# Side-chain replacements in a minibinder against a bacterial polysaccharide biosynthesis protein

The target, a bacterial polysaccharide biosynthesis protein or one domain of it: MLQGSTILVTGGTGSFGNTFVPMTLEKYNPKKIIIFSPDEMKQWEMAKKFKDDKRVRFFIGDVRDKERLYRALDGVDYVVHAAATKIVPTAEYNPFECIKTNINGAMNLIDACIDKKVKGVVALSTDK

The starting minibinder, 79 residues long: DKELVQFIKEFFQIVYNLGLVYMESPKGNMVLLVAVDGIRYLVSFDPKTKDMYALEKKGTADDIPDAKKKLDEEGIKLN

Folding the sequences together gives this model.
């Protein structure tokens, strides 16, 4: 099922992606993993680790940009949404607003994935 | 599908091990949004026992506002 599939990872240049992508390549041997993230410099740094692996692709974009997201989702079988943020325990942290905002974003991503006939989506609903 | 379930559990485990922010149930389980074959689920995962089960919620695109409202009413919060 996952072998030979195309997997798109949002937030893939962070600590989650740097753990998840190598594990997924080794364990499931997908056809392609697309790392979808807005930070070109972090993609460059990550690409050095995988430059000979033809299964790894990088796509610069932000999930809030619908046109960019729809283009990236074409032909994608599975999506892992893991835009990870660290919670800083400070006075300015507001967990209720963070939960509400992140759920809206994850739901909107899931809707786009369903529209593009993505078979499976797993979404972490945090964004800071 | 057993492979997809294992893939989802591995996602949960990595999130937990890295100390990332996630939704947490009143019992302390991790809660995640999952969609499989166009059906939306709220999924509960215990990172200690690795038990995973769906908080059953059938949905279409029209269910997004209801899911958000129900999460607020159940007191699901960030860890």
């Amino acid at each position: 099922m996952l072998q030979g599939s195309t997997i798109l990872v949002t937030g893939g240049t962070g600590s989650f992606g740097n753990t998840f992508v190598p594990m997924t390549l080794e364990k499931y041997n997908p056809k392609k993993i697309i790392i979808f993230s807005p930070d070109e410099m972090k993609q460059w740094e990550m690409a050095k680790k995988f430059k000979d692996d033809k299964r790894v692709r990088f796509f610069i974009g932000d999930v809030r940009d619908k046109e960019r997201l729809y283009r990236a989702l074409d032909g994608v079988d599975y999506v892992v949404h893991a835009a990870a943020t660290k919670i800083v325990p400070t006075a300015e942290y507001n967990p209720f607003e963070c939960i509400k905002t992140n759920i809206n974003g994850a739901m909107n991503l899931i809707d786009a994935c369903i529209d593009k006939k993505v078979k499976g989506v797993v979404a972490l609903s945090t964004d800071k | 599908d057993k492979e997809l379930v294992q893939f989802i559990k591995e996602f949960f485990q990595i999130v937990y091990n890295l100390g990332l922010v996630y939704m947490e149930s009143p019992k302390g389980n991790m809660v995640l949004l999952v969609a499989v074959d166009g059906i939306r689920y709220l999924v509960s995962f215990d990172p200690k026992t690795k038990d995973m089960y769906a908080l059953e919620k059938k949905g279409t695109a029209d269910d997004i506002p209801d899911a958000k409202k129900k999460l607020d009413e159940e007191g699901i919060k960030l860890n």

The site is largely hydrophobic. The binder's first helix lies against target Phe16, Phe20, Val80, Val122 and Leu124, while its first strand forms backbone hydrogen bonds with target Val121 and Ala123. Target Lys27 and Asp111 offer salt bridges.

Every structure and outcome here is computed, and none of these binders has been made or assayed. Each trial modifies the reference, meaning the best design so far, and its replacements are kept only if the variant is superior.

## Trial 1

What comes of Y22M+V34F, when binder Tyr22 only grazes target Leu124 and Thr126, and binder Val34 target Val121?

The variant is far inferior by the score and has no reliable placement on the target. Such light contacts do not explain the drop.

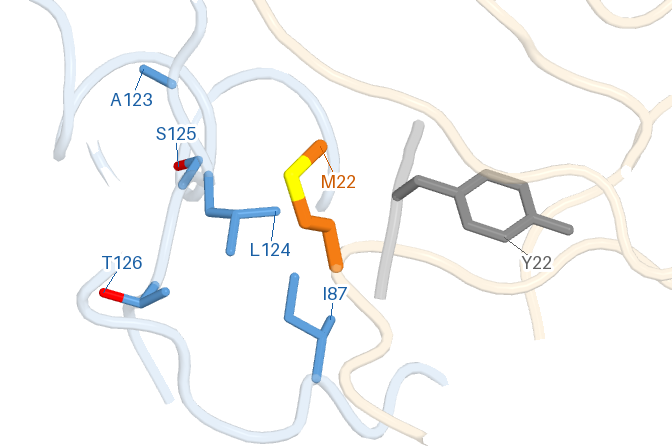
Y22M near target Leu124 and Thr126, with the old side chain gray, the new one orange and target residues blue. Throughout, dashed lines are the polar contacts of just the one model drawn; the text goes by what most predictions agree on, which may be fewer bonds.

## Trial 2

Binder Leu18 touches target Ser15 and Phe16, while binder Ala67 makes no steady contact. How does L18F+A67V fare?

By the score it is far inferior, with no trustworthy pose. A rigid ring may crowd target Phe16, though A67V could also disturb the binder's fold.

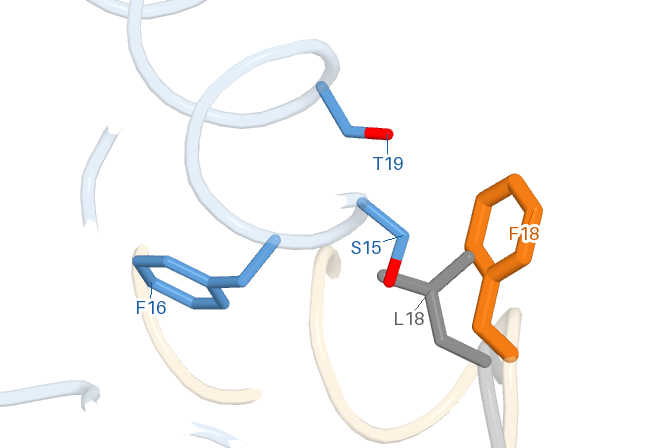
L18F, overlaid on the earlier design's pose, beside target Ser15, Phe16 and Thr19.

## Trial 3

What does L33H+D37I do, given that binder Leu33 meets target Met107, Ile110 and Ala123, and binder Asp37 shares a backbone hydrogen bond with target Lys119?

It gives a far inferior design whose binding mode is uncertain. Polar histidine probably suits this greasy patch poorly, although its effect is not isolated.

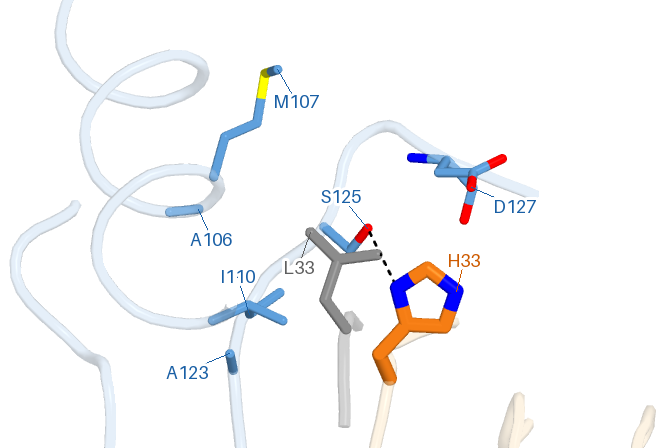
L33H among target Met107, Ile110 and Ala123.

## Trial 4

Binder Glu3 hydrogen-bonds to the backbone of target Met1 and Leu2, and binder Phe7 nestles among target Leu2, Phe20, Tyr28 and Val80. What follows from E3K+F7L?

The score rates it far inferior, and no dependable complex emerges. Lysine cannot accept hydrogen bonds as glutamate does, and leucine may underfill the ring's space.

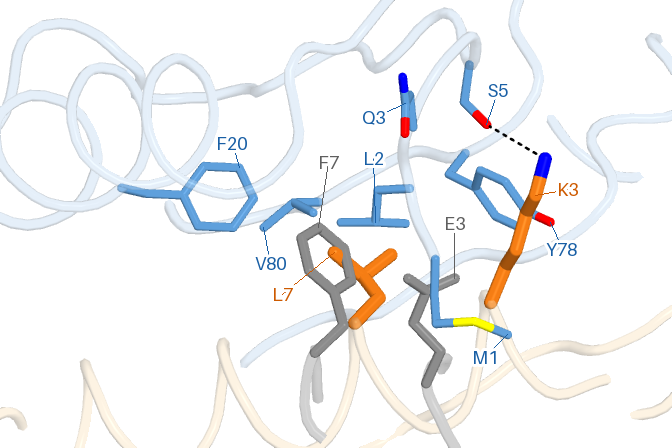
E3K+F7L near target Met1, Leu2, Phe20 and Val80.

## Trial 5

And E3K+F11Y, which pairs the same charge reversal with a change to binder Phe11, a neighbour of target Phe16, Val80, Val122 and Leu124?

This is also far inferior, without a credible pose. Burying a hydroxyl may be costly, but E3K could account for both this result and the previous one.

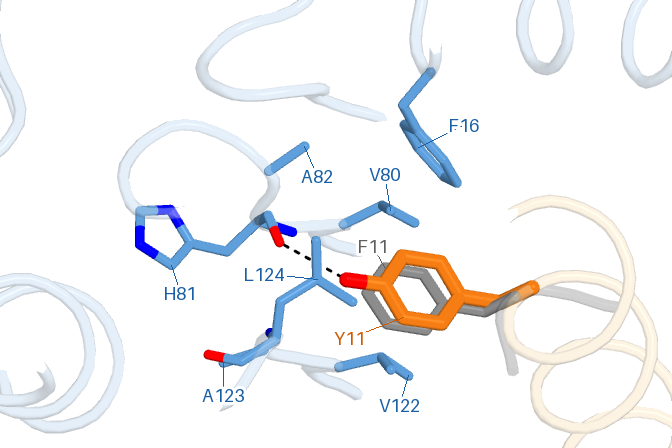
F11Y amid target Phe16, Val80, Val122 and Leu124.

## Trial 6

Binder Asp1 touches target Met1, and binder Arg40 rests on target Ile110 and Ile114 while pairing with target Asp111. Where does D1L+R40I stand?

It is far inferior to the reference, and its placement is unresolved. Isoleucine cannot form arginine's salt bridge, a plausible cause.

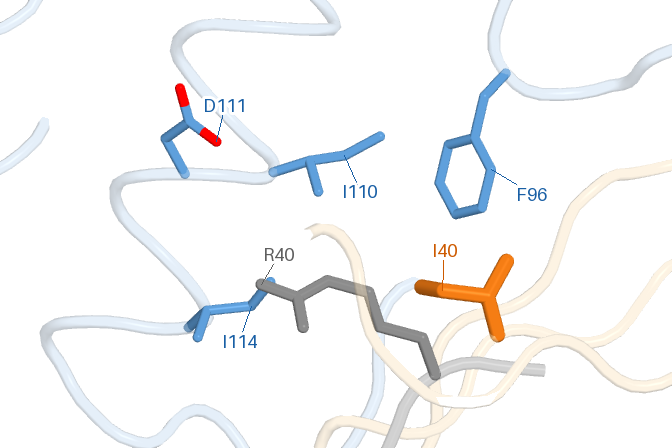
R40I beside target Ile110, Asp111 and Ile114.

## Trial 7

How does V21P+M23L compare, in a binder loop where Val21 meets target Thr126 and Met23 meets target Ile103?

It is about level by the score, so the reference stays. Proline touches target Thr126 and Lys128, leucine makes a backbone hydrogen bond with target Ser125, and binder Arg40 reaches target Met107. These gains may merely offset the lost contact with target Ile103.

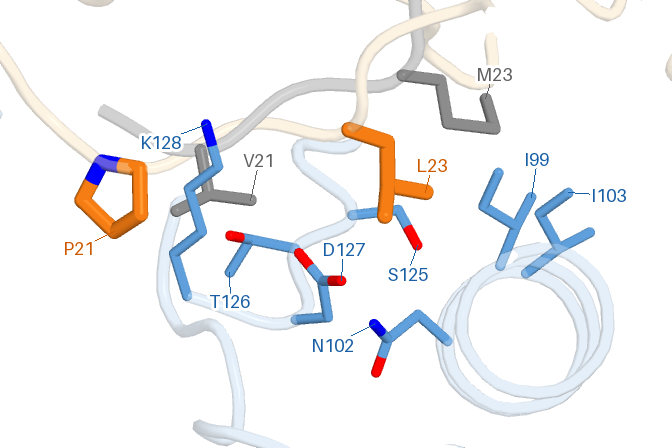
V21P+M23L near target Ile103, Ser125, Thr126 and Lys128.

## Trial 8

Binder Glu10 touches target Met23 and bonds with target Lys27 and Tyr28, while binder Ala35 pairs with target Val121. What is the effect of E10P+A35V?

A far inferior variant results, with no convincing pose. Proline removes the charge and probably distorts the first helix, and valine may add crowding.

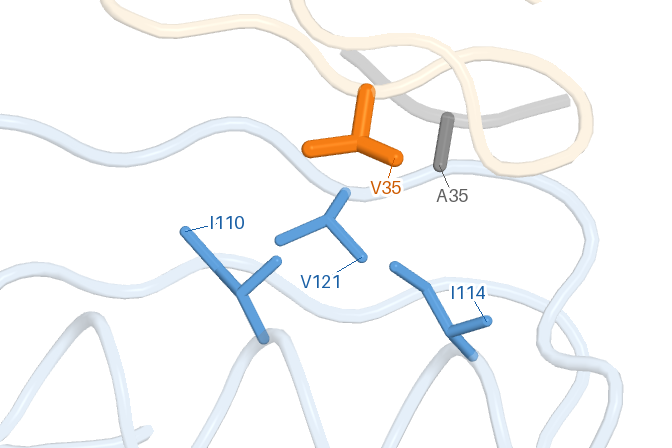
A35V facing target Ile110, Ile114 and Val121.

## Trial 9

What about D1N+I64M, where binder Asp1 lies against target Met1 and binder Ile64 against target Met107?

The score is essentially unchanged, and neither replacement is kept. Asparagine only brushes target Met1, and the new methionine has no steady contact, suggesting that the original contacts contribute little.

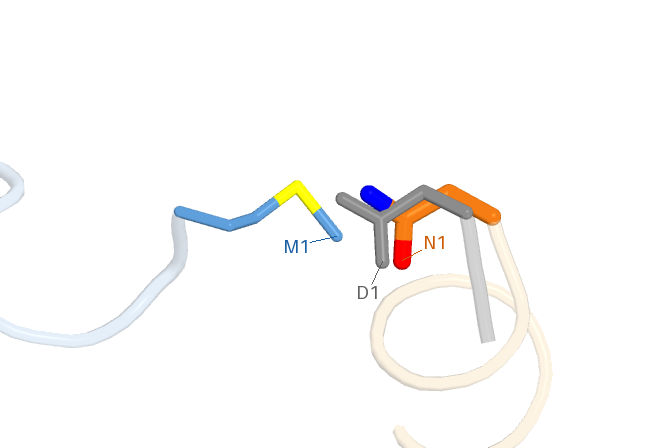
D1N next to target Met1.

## Trial 10

Binder Val15 touches target Phe16 and Leu124, and binder Val21 touches target Thr126. How does V15A+V21P rank?

It roughly ties with the reference, which stays. Alanine retains only target Leu124, proline adds target Lys128, and binder Phe7 and Phe11 gain neighbours. Repacking may compensate for the smaller side chain.

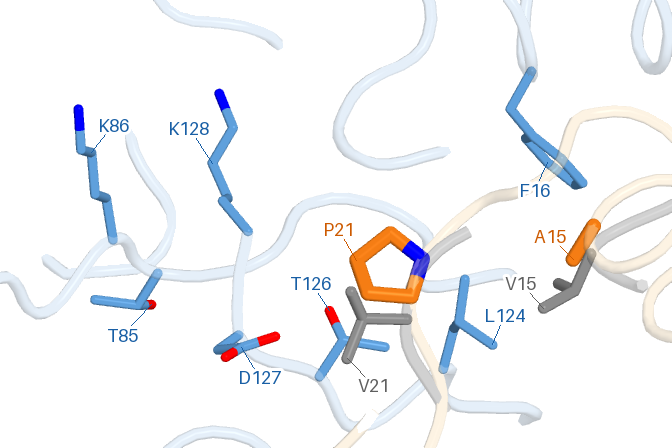
V15A+V21P with target Phe16, Leu124, Thr126 and Lys128.

## Trial 11

What happens with R40F+K69E, which changes binder Arg40, the partner of target Asp111, and binder Lys69, which has no steady contact?

The design is far inferior by the score and cannot be placed reliably. As in trial 6, the missing salt bridge is a suspect, though a second replacement again clouds the reading.

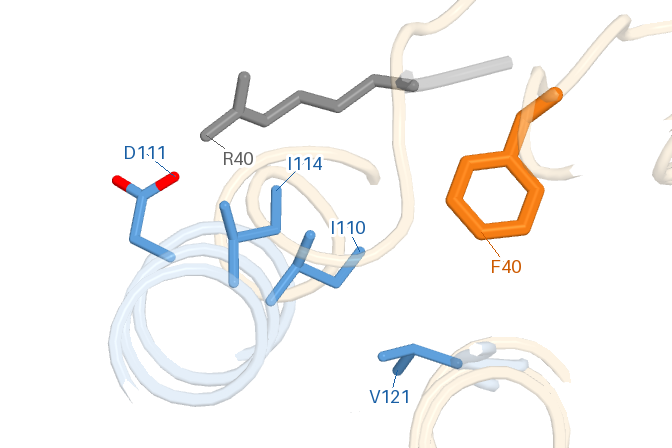
R40F, overlaid on the earlier design's pose, near target Ile110, Asp111 and Ile114.

## Trial 12

Binder Phe11 sits among target Phe16, Val80, Val122 and Leu124, and binder Leu32 lies along target Val122 to Leu124. What does F11I+L32F bring?

It is far superior by the score and becomes the reference. Isoleucine keeps the old contacts and adds target Phe20, while the new phenylalanine rests on target Leu124 alone. Binder Phe12 now reaches target Val122. Moving the ring from helix to strand may improve the fit, but neither replacement can be credited separately.

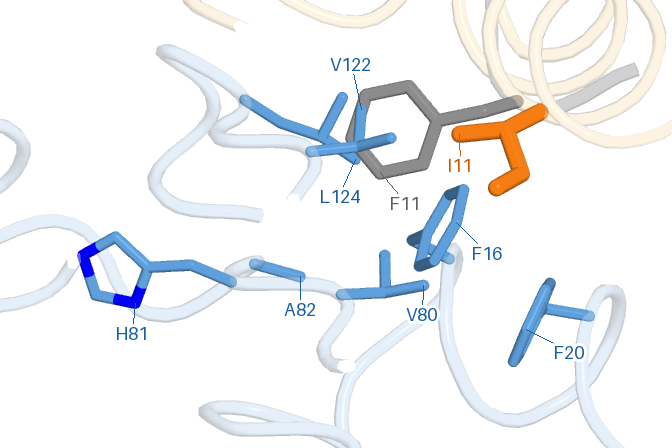
F11I among target Phe16, Phe20, Val80, Val122 and Leu124.

## Trial 13

With binder Leu18 now on target Ser15 and binder Ala35 on target Val121, how does L18M+A35I do?

It is inferior by the score. Methionine adds target Phe16 and Thr19, and isoleucine adds target Ile110, but the pose shifts and some packing against target Lys27, Ile103 and Met107 disappears. Extra bulk may push the binder out of position.

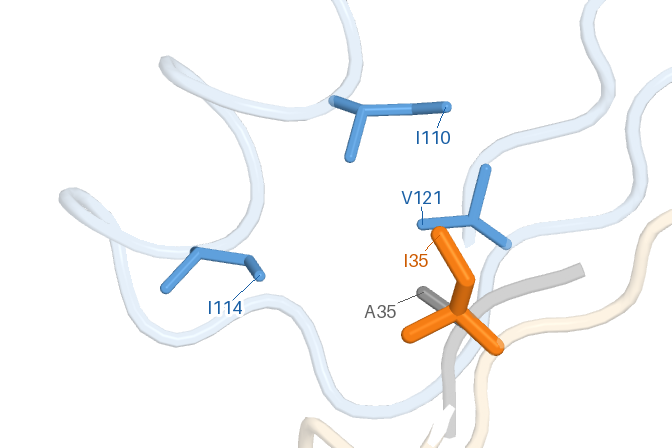
A35I against target Ile110, Ile114 and Val121.

## Trial 14

Binder Glu10 engages target Met23, Lys27 and Tyr28, and binder Leu71 currently touches target Ile103. What comes of E10D+L71I?

The variant is superior, and both replacements carry forward. Aspartate keeps the salt bridge to target Lys27 and the hydrogen bond to target Tyr28, while isoleucine has no steady contact. Binder Phe7 gains a backbone hydrogen bond to target Tyr28, so the shorter acid may let the helix settle closer.

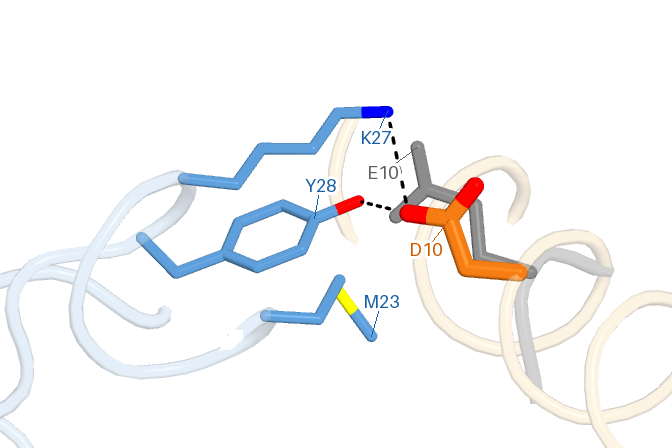
E10D beside target Met23, Lys27 and Tyr28.

## Trial 15

How does F32W+A61M fare, when binder Phe32 covers target Val122 and Leu124, and binder Ala61 skims target Ile103, Asn104 and Met107?

By the score it is inferior. Tryptophan adds target Ala123, and methionine only grazes target Met107. The contacts offer no clear explanation.

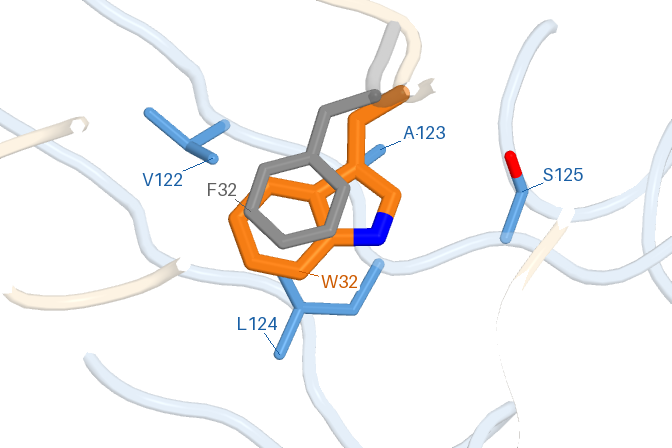
F32W over target Val122, Ala123 and Leu124.

## Trial 16

Binder Ala35 now touches target Ile114 and Val121, while binder Glu73 has no steady contact. Where does A35V+E73P land?

It proves far inferior to the reference. Valine adds target Ile110, but binder Leu4, Ile8 and Arg40 lose target Tyr78, Val122 and Ile114, respectively. Crowding at position 35, proline in the second helix, or both may be responsible.

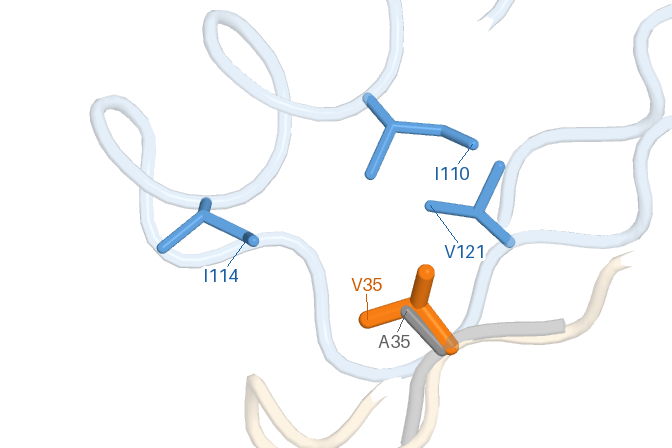
A35V near target Ile110, Ile114 and Val121.

## Trial 17

What does I14N+V36Y do, given that binder Ile14 leans on target Phe16, Thr19 and Phe20, and binder Val36 hardly reaches target Lys119?

The result is far inferior by the score, with no secure pose. A polar amide is probably a poor partner for two aromatic rings, though the tyrosine may contribute.

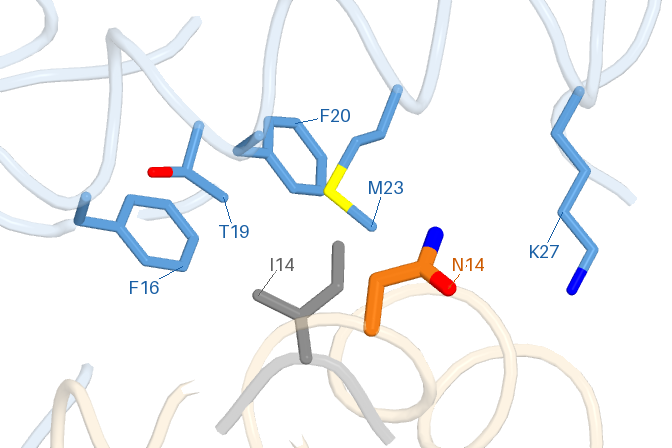
I14N beside target Phe16, Thr19 and Phe20.

## Trial 18

Binder Asp1 and Val21 now only brush target Met1 and Thr126, respectively. How does D1S+V21P compare?

It is superior by the score and becomes the reference. Both new residues sit more firmly on those partners, binder Tyr22 gains a backbone hydrogen bond to target Lys128, and binder Phe12 meets target Val122 and Leu124. Proline may steady the loop, but it features in two earlier ties, so any benefit seems to depend on serine or the other accumulated replacements.

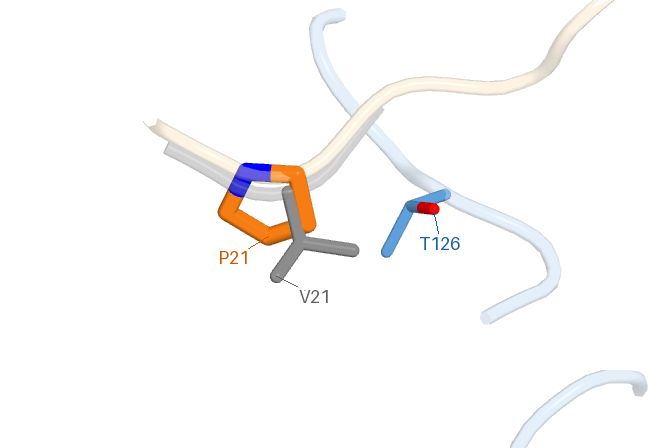
V21P next to target Thr126.

## The resulting design

The best design carries D1S+E10D+F11I+V21P+L32F+L71I. It is far superior to the start by the score, and its interface is predicted with confidence.

Its sequence: SKELVQFIKDIFQIVYNLGLPYMESPKGNMVFLVAVDGIRYLVSFDPKTKDMYALEKKGTADDIPDAKKKIDEEGIKLN

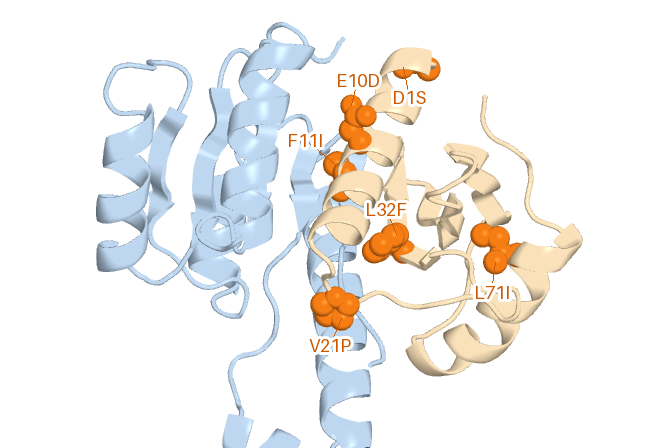
The whole final complex, with the target pale blue, the binder pale orange and side chains that differ from the start as orange spheres.

## What does this target want from a binder?

The predictions favor a hydrophobic helix face, with binder Phe7, Ile11 and Ile14 covering the patch around target Phe16 and Phe20. Binder Ile11 does best alongside phenylalanine at position 32, which rests on target Leu124. Binder Leu33, Ala35 and Asp37 supply backbone hydrogen bonds to target Ala123, Val121 and Lys119, with a nonpolar side chain favored at 33 and a small one at 35.

Around this core, the predictions favor a short acid at binder position 10 for target Lys27 and Tyr28, and arginine at 40 for target Asp111. Serine at 1 and proline at 21 suit the final design, while binder positions 15, 23 and 64 appear tolerant.

Because the replacements come in pairs, individual cautions are inferences. On the binder, the predictions argue against polar groups at 11, 14 and 33, lysine at 3, larger side chains at 35, tryptophan at 32, hydrophobic substitutes for Arg40 and proline within helices. Added contacts alone do not ensure stronger predicted binding.